# Designing a nanobody against a DUF1488 family protein

The target is a DUF1488 family protein from Rhodospirillales, possibly a single domain of it.

Target sequence: MTFHIDDDASLCSIEILTEAVEMAFVPGVLELRTLRDALHDAMATKSADAVLLAYSAFSRVDREFRHRITHHALSLATIRRHAVGAPHPARRAS

Starting nanobody, numbered sequentially like the target: QVQLVESGGGLVQVGGSLRLSCVVSGSISSDDRLGWYRQAPGKRREMVADIIGESFLVYAGSVKGRFTISRDNAKKTSYLQMNNVKPEDTGVYYCRLVDDNEYWGQGTQVTVSS

Backbone model:
């Protein structure tokens, strides 16, 4: 049975990882192309199977690229936190 | 080698809570994936939650808002907090660690009863 992901945290993670892969991308490295394509498919379909395939593709990328990708992703996540709501206490009205 | 040992499974009533633990023998890197997967009788094993590092979470839609994955790297332990459990949550829950290799625990049974 295939489930869709529909929570904001999961969708945000996929978006950030996709941007991080673009930042680390090297055109001649096939596993990076495979990972990039899988992440774009996961963003488009929002299916749990597509996300799992993208995470599996991440694990098949060489360790040095995995480290660079997670480093970029953490930097992007920090930027998003500051841009979304760091100085604005009324965001989300909660 | 790396070994994963799950604990915390058992019988729980519908609407109840359980906390599963997975102790990892060996080191955990910030690049590693940790995850929880489950298999109900007659069904394929499915993702419940997966995490890259400490921050990049994915949950199956069926557990959204009810389950939380976390990790404590000092204790080399992954947790799955299961709240408001439903009959469809019944199954064997497996911890998974992926680095250059893939490691699975032996599983822990969770049974949700009415």
């Amino acid at each position: 049975m295939t489930f869709h992901i529909d929570d904001d945290a999961s969708l945000c993670s996929i978006e950030i990882l996709t941007e991080a892969v673009e930042m680390a991308f090297v055109p001649g490295v096939l596993e990076l192309r495979t990972l990039r394509d899988a992440l774009h498919d996961a963003m488009a379909t929002k299916s749990a199977d597509a996300v799992l395939l993208a995470y599996s593709a991440f694990s098949r990328v060489d360790r040095e690229f995995r480290h660079r990708i997670t480093h970029h992703a953490l930097s992007l996540a920090t930027i998003r936190r500051h841009a979304v709501g760091a100085p604005h206490p009324a965001r989300r009205a909660s | 080698q790396v070994q994963l040992v799950e604990s915390g499974g058992g019988l729980v009533q519908v609407g109840g809570s359980l906390r599963l633990s997975c102790v990892v023998s060996g080191s955990i890197s910030s690049d590693d994936r940790l995850g929880w997967y489950r298999q109900a009788p007659g069904k394929r094993r499915e993702m419940v939650a997966d995490i890259i590092g400490e921050s990049f979470l994915v949950y199956a839609g069926s557990v959204k808002g009810r389950f939380t994955i976390s990790r404590d790297n000092a204790k080399k332990t992954s947790y799955l907090q299961m709240n408001n459990v439903k009959p469809e949550d019944t199954g064997v829950y497996y911890c998974r660690l992926v680095d250059d290799n893939e490691y699975w625990g032996q599983g822990t049974q969770v049974t949700v009863s009415s």

Every structure and outcome here is a prediction, and none rests on a binding measurement.

## Design 1

Q: What happens when the binder's CDR2 takes Ile52 to Leu and Gly53 to Ala?

A: Computed binding goes up, and this becomes the running best. Leu52 rests against target Tyr55 and Phe58, as Ile did. Ala53 adds a methyl that grazes target Thr70 and Leu74, where Gly made no lasting contact. Extra nonpolar contact may help, but neither mutation can be credited alone.

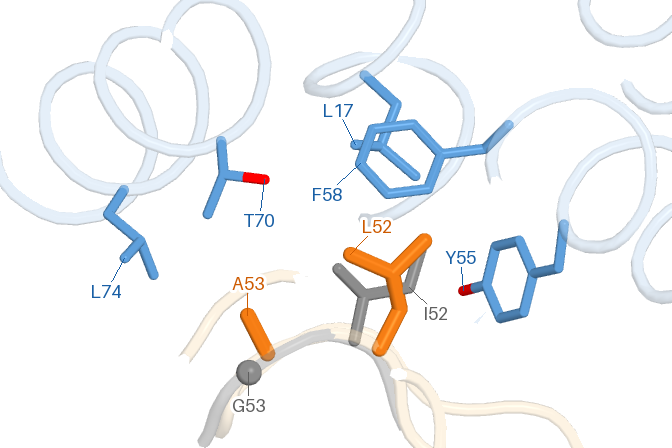
Ile52 to Leu and Gly53 to Ala (old side chains gray, new orange), with target Leu17, Tyr55, Phe58, Thr70 and Leu74 in blue. In every panel, a dashed line is a polar contact in that particular model; the description keeps to bonds found in a majority of the models.

## Design 2

Q: How does the binder fare with Glu54 to Gln in CDR2 and Val98 to Ala in CDR3?

A: It ranks far lower. Glu54 had no stable contact, and Val98 only brushed target Ser59. The new design cannot be placed reliably on the target, which such sparse contacts do not explain.

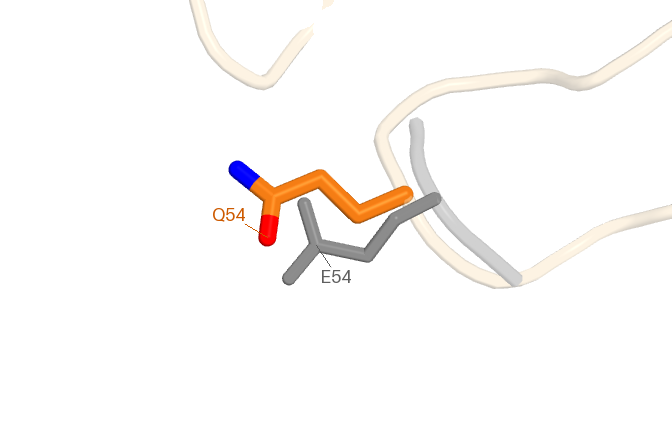
Glu54 to Gln, with no target residue near enough to draw.

## Design 3

Q: What follows from Asp31 to Phe (CDR1), Tyr59 to His (CDR2) and Asp100 to Pro (CDR3)?

A: The design comes out far behind in the prediction, with no dependable binding mode. Asp31 lay against target Phe58, Arg66 and Thr70, Asp100 formed a salt bridge with that arginine, and Tyr59 skimmed target Ala48. Removing both acids near a positive charge is one plausible cause.

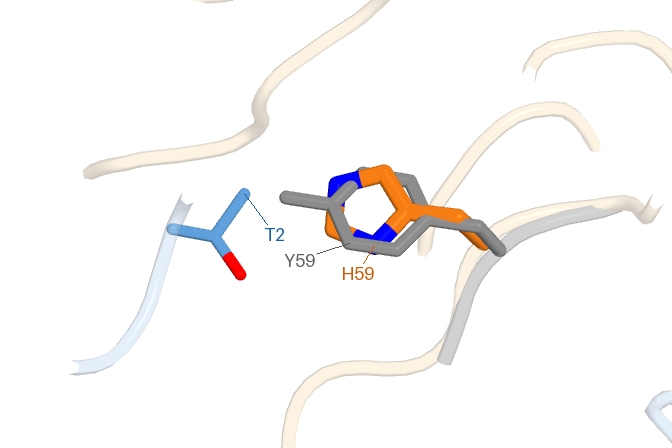
Tyr59 to His, overlaid on the earlier pose, with target Thr2.

## Design 4

Q: How does CDR2 respond to Ser55 to Gln and Val58 to Pro?

A: Computed binding goes down sharply, and the pose becomes uncertain. Ser55 touched target Phe3, while Val58 sat against target Ala48, Val51 and Tyr55. Proline lacks a backbone NH and could distort this strand, though Gln55 may also contribute.

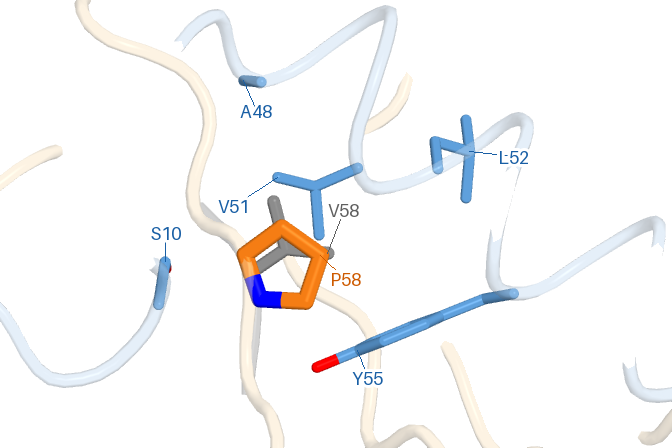
Val58 to Pro, overlaid on the earlier pose, with target Ser10, Ala48, Val51, Leu52 and Tyr55.

## Design 5

Q: What does Tyr59 to Trp in CDR2 do on its own?

A: This design is expected to be a weaker binder. Tyr59 just reached target Ala48, whereas Trp59 makes a backbone hydrogen bond to target Ser10. Binder Leu57 trades its backbone bond to target Tyr55 for one to Ser13, and binder Val58 leaves target Ala48. The larger ring seems to shift the strand's contacts unfavorably.

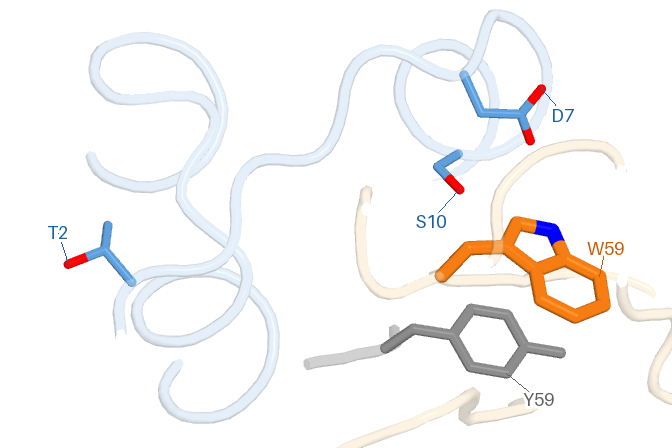
Tyr59 to Trp, with target Thr2, Asp7 and Ser10.

## Design 6

Q: Where do Asp31 to Asn in CDR1 and Ser55 to Asp in CDR2 leave the binder?

A: It is far inferior by the score, and no trustworthy pose emerges. Asn31 removes a negative charge beside target Arg66, and Asp55 introduces one where Ser touched target Phe3. Either could be costly.

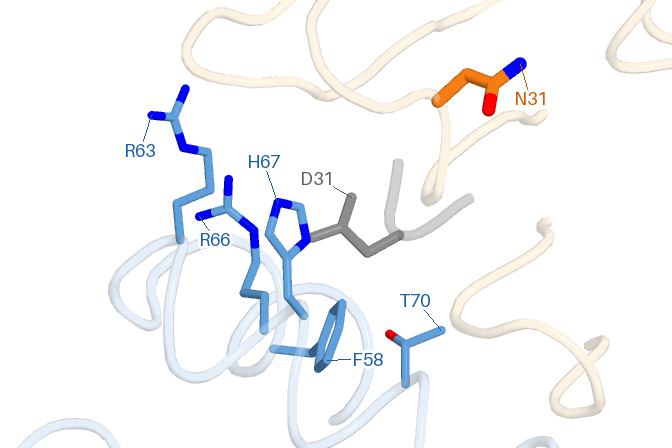
Asp31 to Asn, overlaid on the earlier pose, with target Phe58, Arg63, Arg66, His67 and Thr70.

## Design 7

Q: What comes of Arg33 to Tyr in CDR1, with Leu52 to Val and Val58 to Ala in CDR2?

A: The design ranks higher and becomes the running best. Arg33 touched target Tyr55 and hydrogen-bonded to Ser59; Tyr33 instead leans on that serine. Val52 keeps target Tyr55 and Phe58 and adds Leu17. Ala58 keeps target Val51 and Tyr55, exchanging Ala48 for Leu52.

The binder repositions, and its Asp32 gains a salt bridge to target Arg66. Smaller CDR2 side chains may permit this new fit, although the three mutations are not separated here.

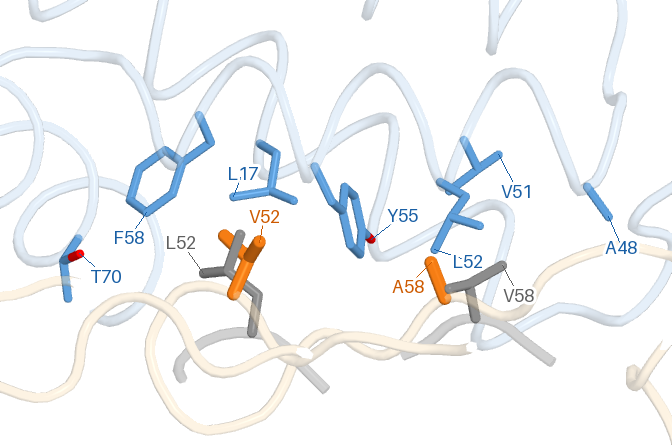
Val58 to Ala and Leu52 to Val, with target Leu17, Ala48, Val51, Leu52, Tyr55 and Phe58.

## Design 8

Q: What is the effect of the single CDR2 reversal Ala58 to Val?

A: Computed binding goes down steeply. Ala58 nestled against target Val51, Leu52 and Tyr55, and with Val the model finds no convincing placement. Valine fitted the earlier pose, so its bulk is probably a problem specifically alongside binder Tyr33 and Val52.

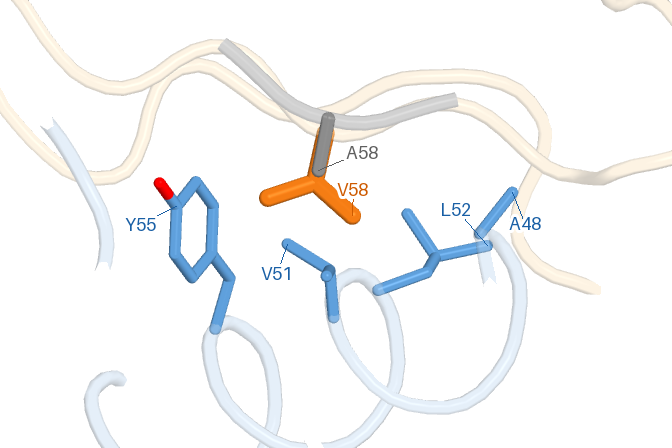
Ala58 to Val, overlaid on the earlier pose, with target Ala48, Val51, Leu52 and Tyr55.

## Design 9

Q: How does Tyr59 to Trp fare in the current CDR2?

A: It ranks far lower. Tyr59 lightly touched target Ala48, Asp49 and Leu52, whereas Trp59 meets target Ala9 and the binder moves. In both backgrounds, the larger ring appears to favor contacts nearer the target's N-terminus, at a cost.

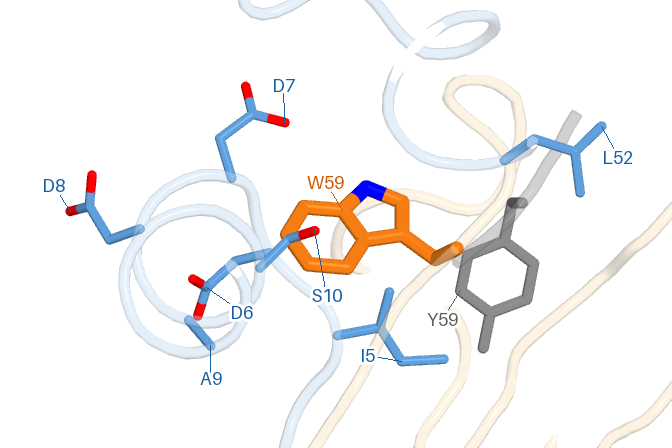
Tyr59 to Trp, with target Ile5, Asp6, Asp7, Asp8, Ala9, Ser10 and Leu52.

## Design 10

Q: What results from Asp50 to Pro and Val52 to Pro, both in CDR2?

A: The design is expected to be a much weaker binder. Pro50 still meets target Tyr55, but Pro52 retains only target Phe58, losing Leu17 and Tyr55. The pose changes, and binder Asp32 loses its close fit against target Phe58 and Arg66. The prolines may bend the strand out of shape.

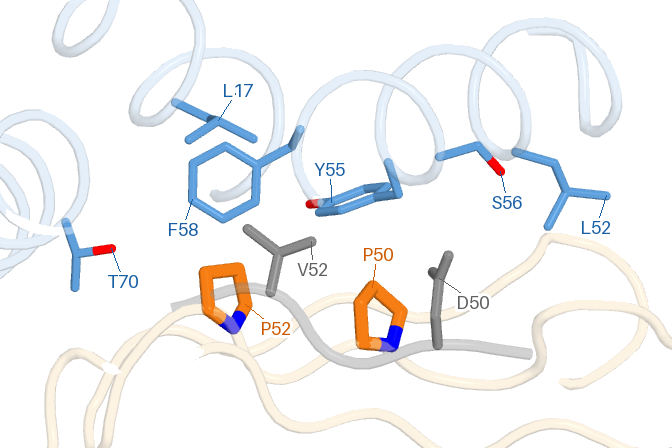
Val52 to Pro and Asp50 to Pro, with target Leu17, Leu52, Tyr55, Ser56 and Phe58.

## Design 11

Q: How do Ser30 to Gly in CDR1 and Phe56 to Leu in CDR2 compare with the running best?

A: They come out behind in the prediction. Gly30 gives up a faint contact with target Arg63. Leu56 keeps target Ser13, Ile16 and Leu17 but no longer reaches Tyr55 or Ala73. Leucine probably fills this largely hydrophobic site less well than the ring, though a more flexible CDR1 could also matter.

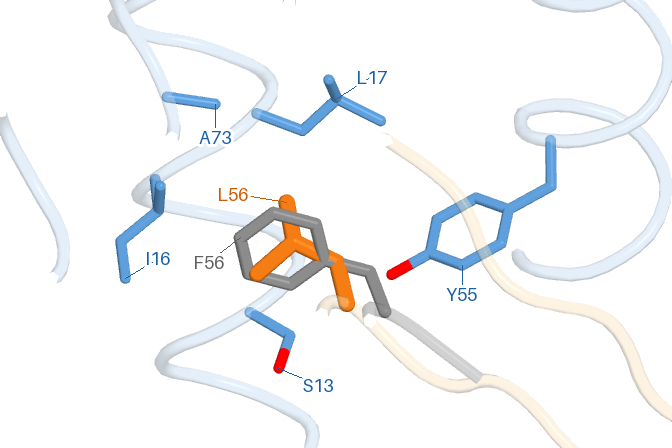
Phe56 to Leu, with target Ser13, Ile16, Leu17, Tyr55 and Ala73.

## Design 12

Q: What happens with the CDR1 reversal Tyr33 to Arg?

A: The design is far inferior by the score. Tyr33 lay against target Ser59, and Arg33 leaves the pose unresolved. Arginine worked in earlier designs, so the preference for tyrosine likely belongs to the repositioned interface.

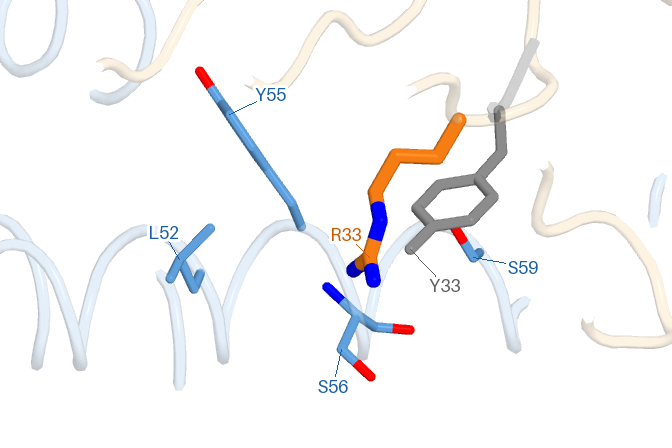
Tyr33 to Arg, with target Leu52, Tyr55, Ser56 and Ser59.

## Design 13

Q: What about Tyr33 to Asp in CDR1 with Tyr59 to Phe in CDR2?

A: Computed binding goes down heavily, and no reliable complex is found. Asp33 replaces the ring beside target Ser59 with a short, charged group. Phe59 drops the hydroxyl of a residue that skimmed target Ala48, Asp49 and Leu52. Design 12 suggests suspecting position 33, without clearing Phe59.

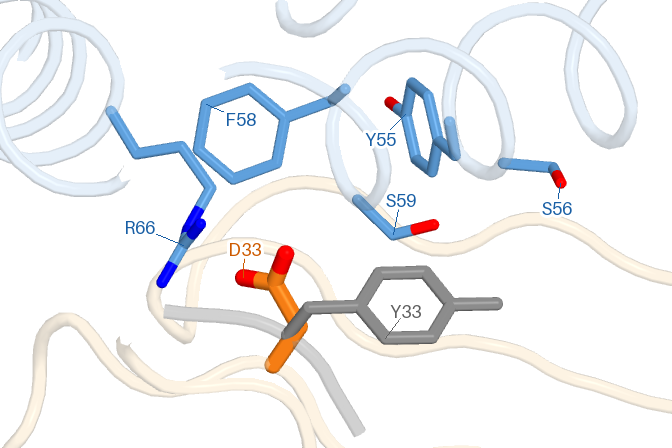
Tyr33 to Asp, overlaid on the earlier pose, with target Tyr55, Ser56, Phe58, Ser59 and Arg66.

## Design 14

Q: What does Ser30 to Trp in CDR1 change?

A: It ranks about level, so the running best stays. Ser30 grazed target Arg63, and Trp30 finds no steady partner. The ring presumably remains outside the interface, where its size matters little.

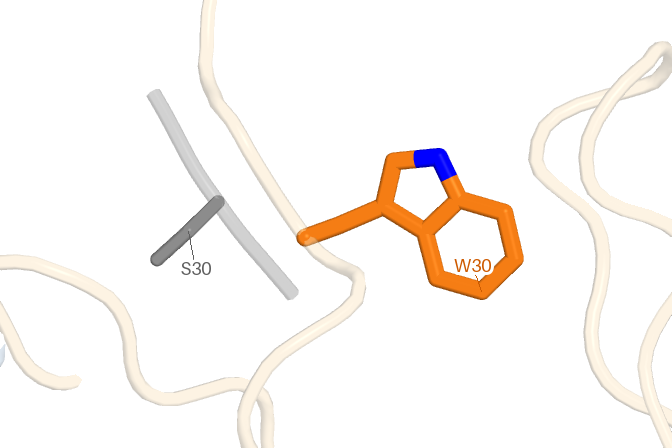
Ser30 to Trp, with the old binder overlaid on the new pose and no target residue near enough to draw.

## Design 15

Q: How does the binder respond to Val52 to Ile in CDR2?

A: It comes out ahead in the prediction and becomes the running best. Ile52 meets the same target residues as Val: Leu17, Tyr55 and Phe58. Binder Ala58 loses target Val51, so the contacts alone do not explain the gain. The extra carbon may fill the hydrophobic patch more snugly.

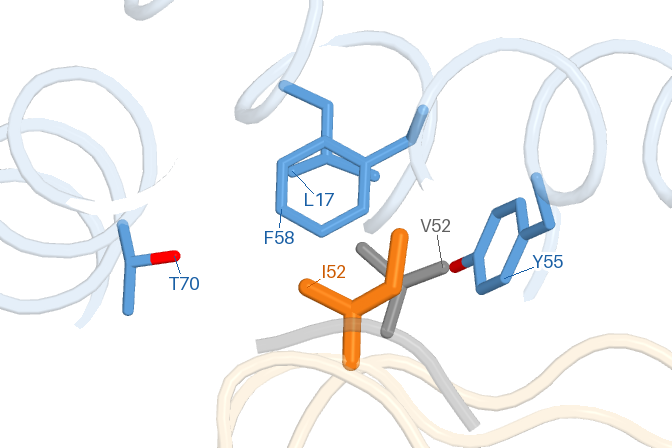
Val52 to Ile, with target Leu17, Tyr55, Phe58 and Thr70.

## Design 16

Q: What follows from Tyr33 to Ser (CDR1), Leu57 to Glu (CDR2) and Val98 to Leu (CDR3)?

A: The design is inferior by the score. Tyr33 now covers target Phe58 and Ser59, whereas Ser33 only brushes the phenylalanine. Glu57 preserves the backbone hydrogen bond to target Tyr55, and Leu98 presses more firmly than Val on target Ser59 and Arg66. Losing the ring may outweigh that gain, but its effect is not isolated.

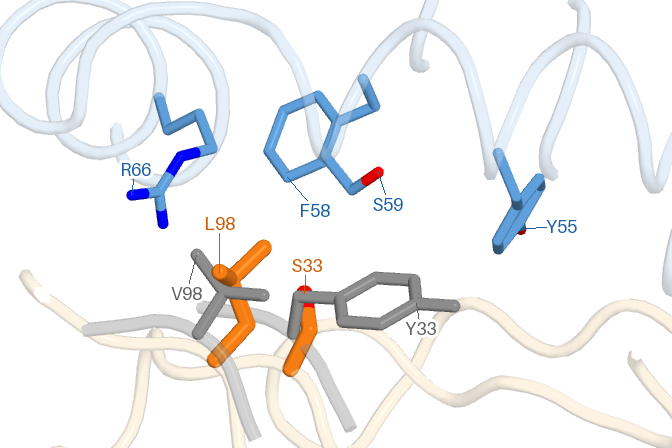
Val98 to Leu and Tyr33 to Ser, with target Tyr55, Phe58, Ser59 and Arg66.

## Design 17

Q: How do Asp50 to Tyr and Ala53 to Thr in CDR2 fare with Val98 to Gln in CDR3?

A: The design ranks far lower. Position 50 keeps target Tyr55 but swaps Leu52 for Ser59. Ala53 fitted against target Thr70 and Leu74, while Thr53 only skims the leucine. Gln98 gains a backbone hydrogen bond to target Arg66, yet the binder shifts and its Ile52 loses target Leu17. The added bulk may crowd the interface.

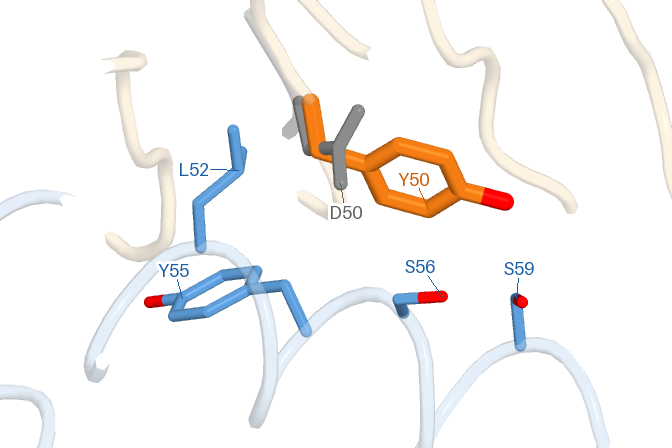
Asp50 to Tyr, with target Leu52, Tyr55, Ser56 and Ser59.

## The overall best design

Design 15 ranks far higher than the start and has a confidently predicted interface. It carries Arg33 to Tyr, Gly53 to Ala and Val58 to Ala, with position 52 back at Ile.

Final sequence: QVQLVESGGGLVQVGGSLRLSCVVSGSISSDDYLGWYRQAPGKRREMVADIIAESFLAYAGSVKGRFTISRDNAKKTSYLQMNNVKPEDTGVYYCRLVDDNEYWGQGTQVTVSS

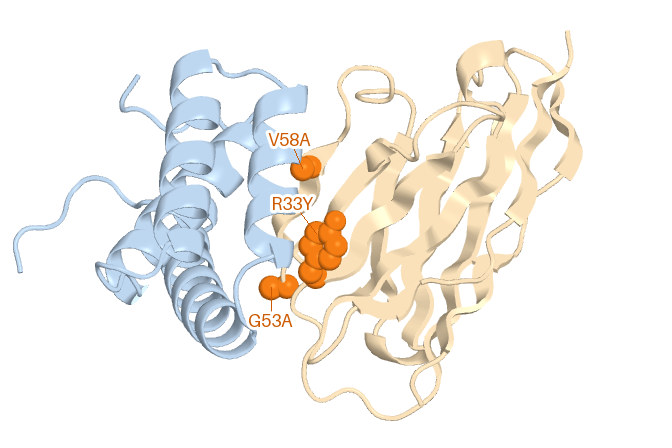
The final complex, with the target pale blue, the binder pale orange and side chains that differ from the start as orange spheres.

## What the predictions favor against this target

The predictions favor a mostly hydrophobic CDR2 against the target's helices. Binder Ile52 suits target Leu17, Tyr55 and Phe58, while aromatic Phe56 spans target Ser13, Ile16, Leu17, Tyr55, Ala73 and Ala77. Small side chains accompany them: Ala53 beside target Thr70 and Leu74, and Ala58 beside target Leu52 and Tyr55.

In CDR1, Tyr33 is favored over target Phe58 and Ser59. Binder acids complement the target's arginines, with Asp32 pairing with Arg66 and Asp100 with Arg63, though neither is tested alone.

In this pose, the predictions argue against Val58, Arg33 and Trp59 in the binder. CDR2 prolines, added bulk at 50 and 53, and loss of Asp31 also appear in lower-ranking designs, but only alongside other mutations.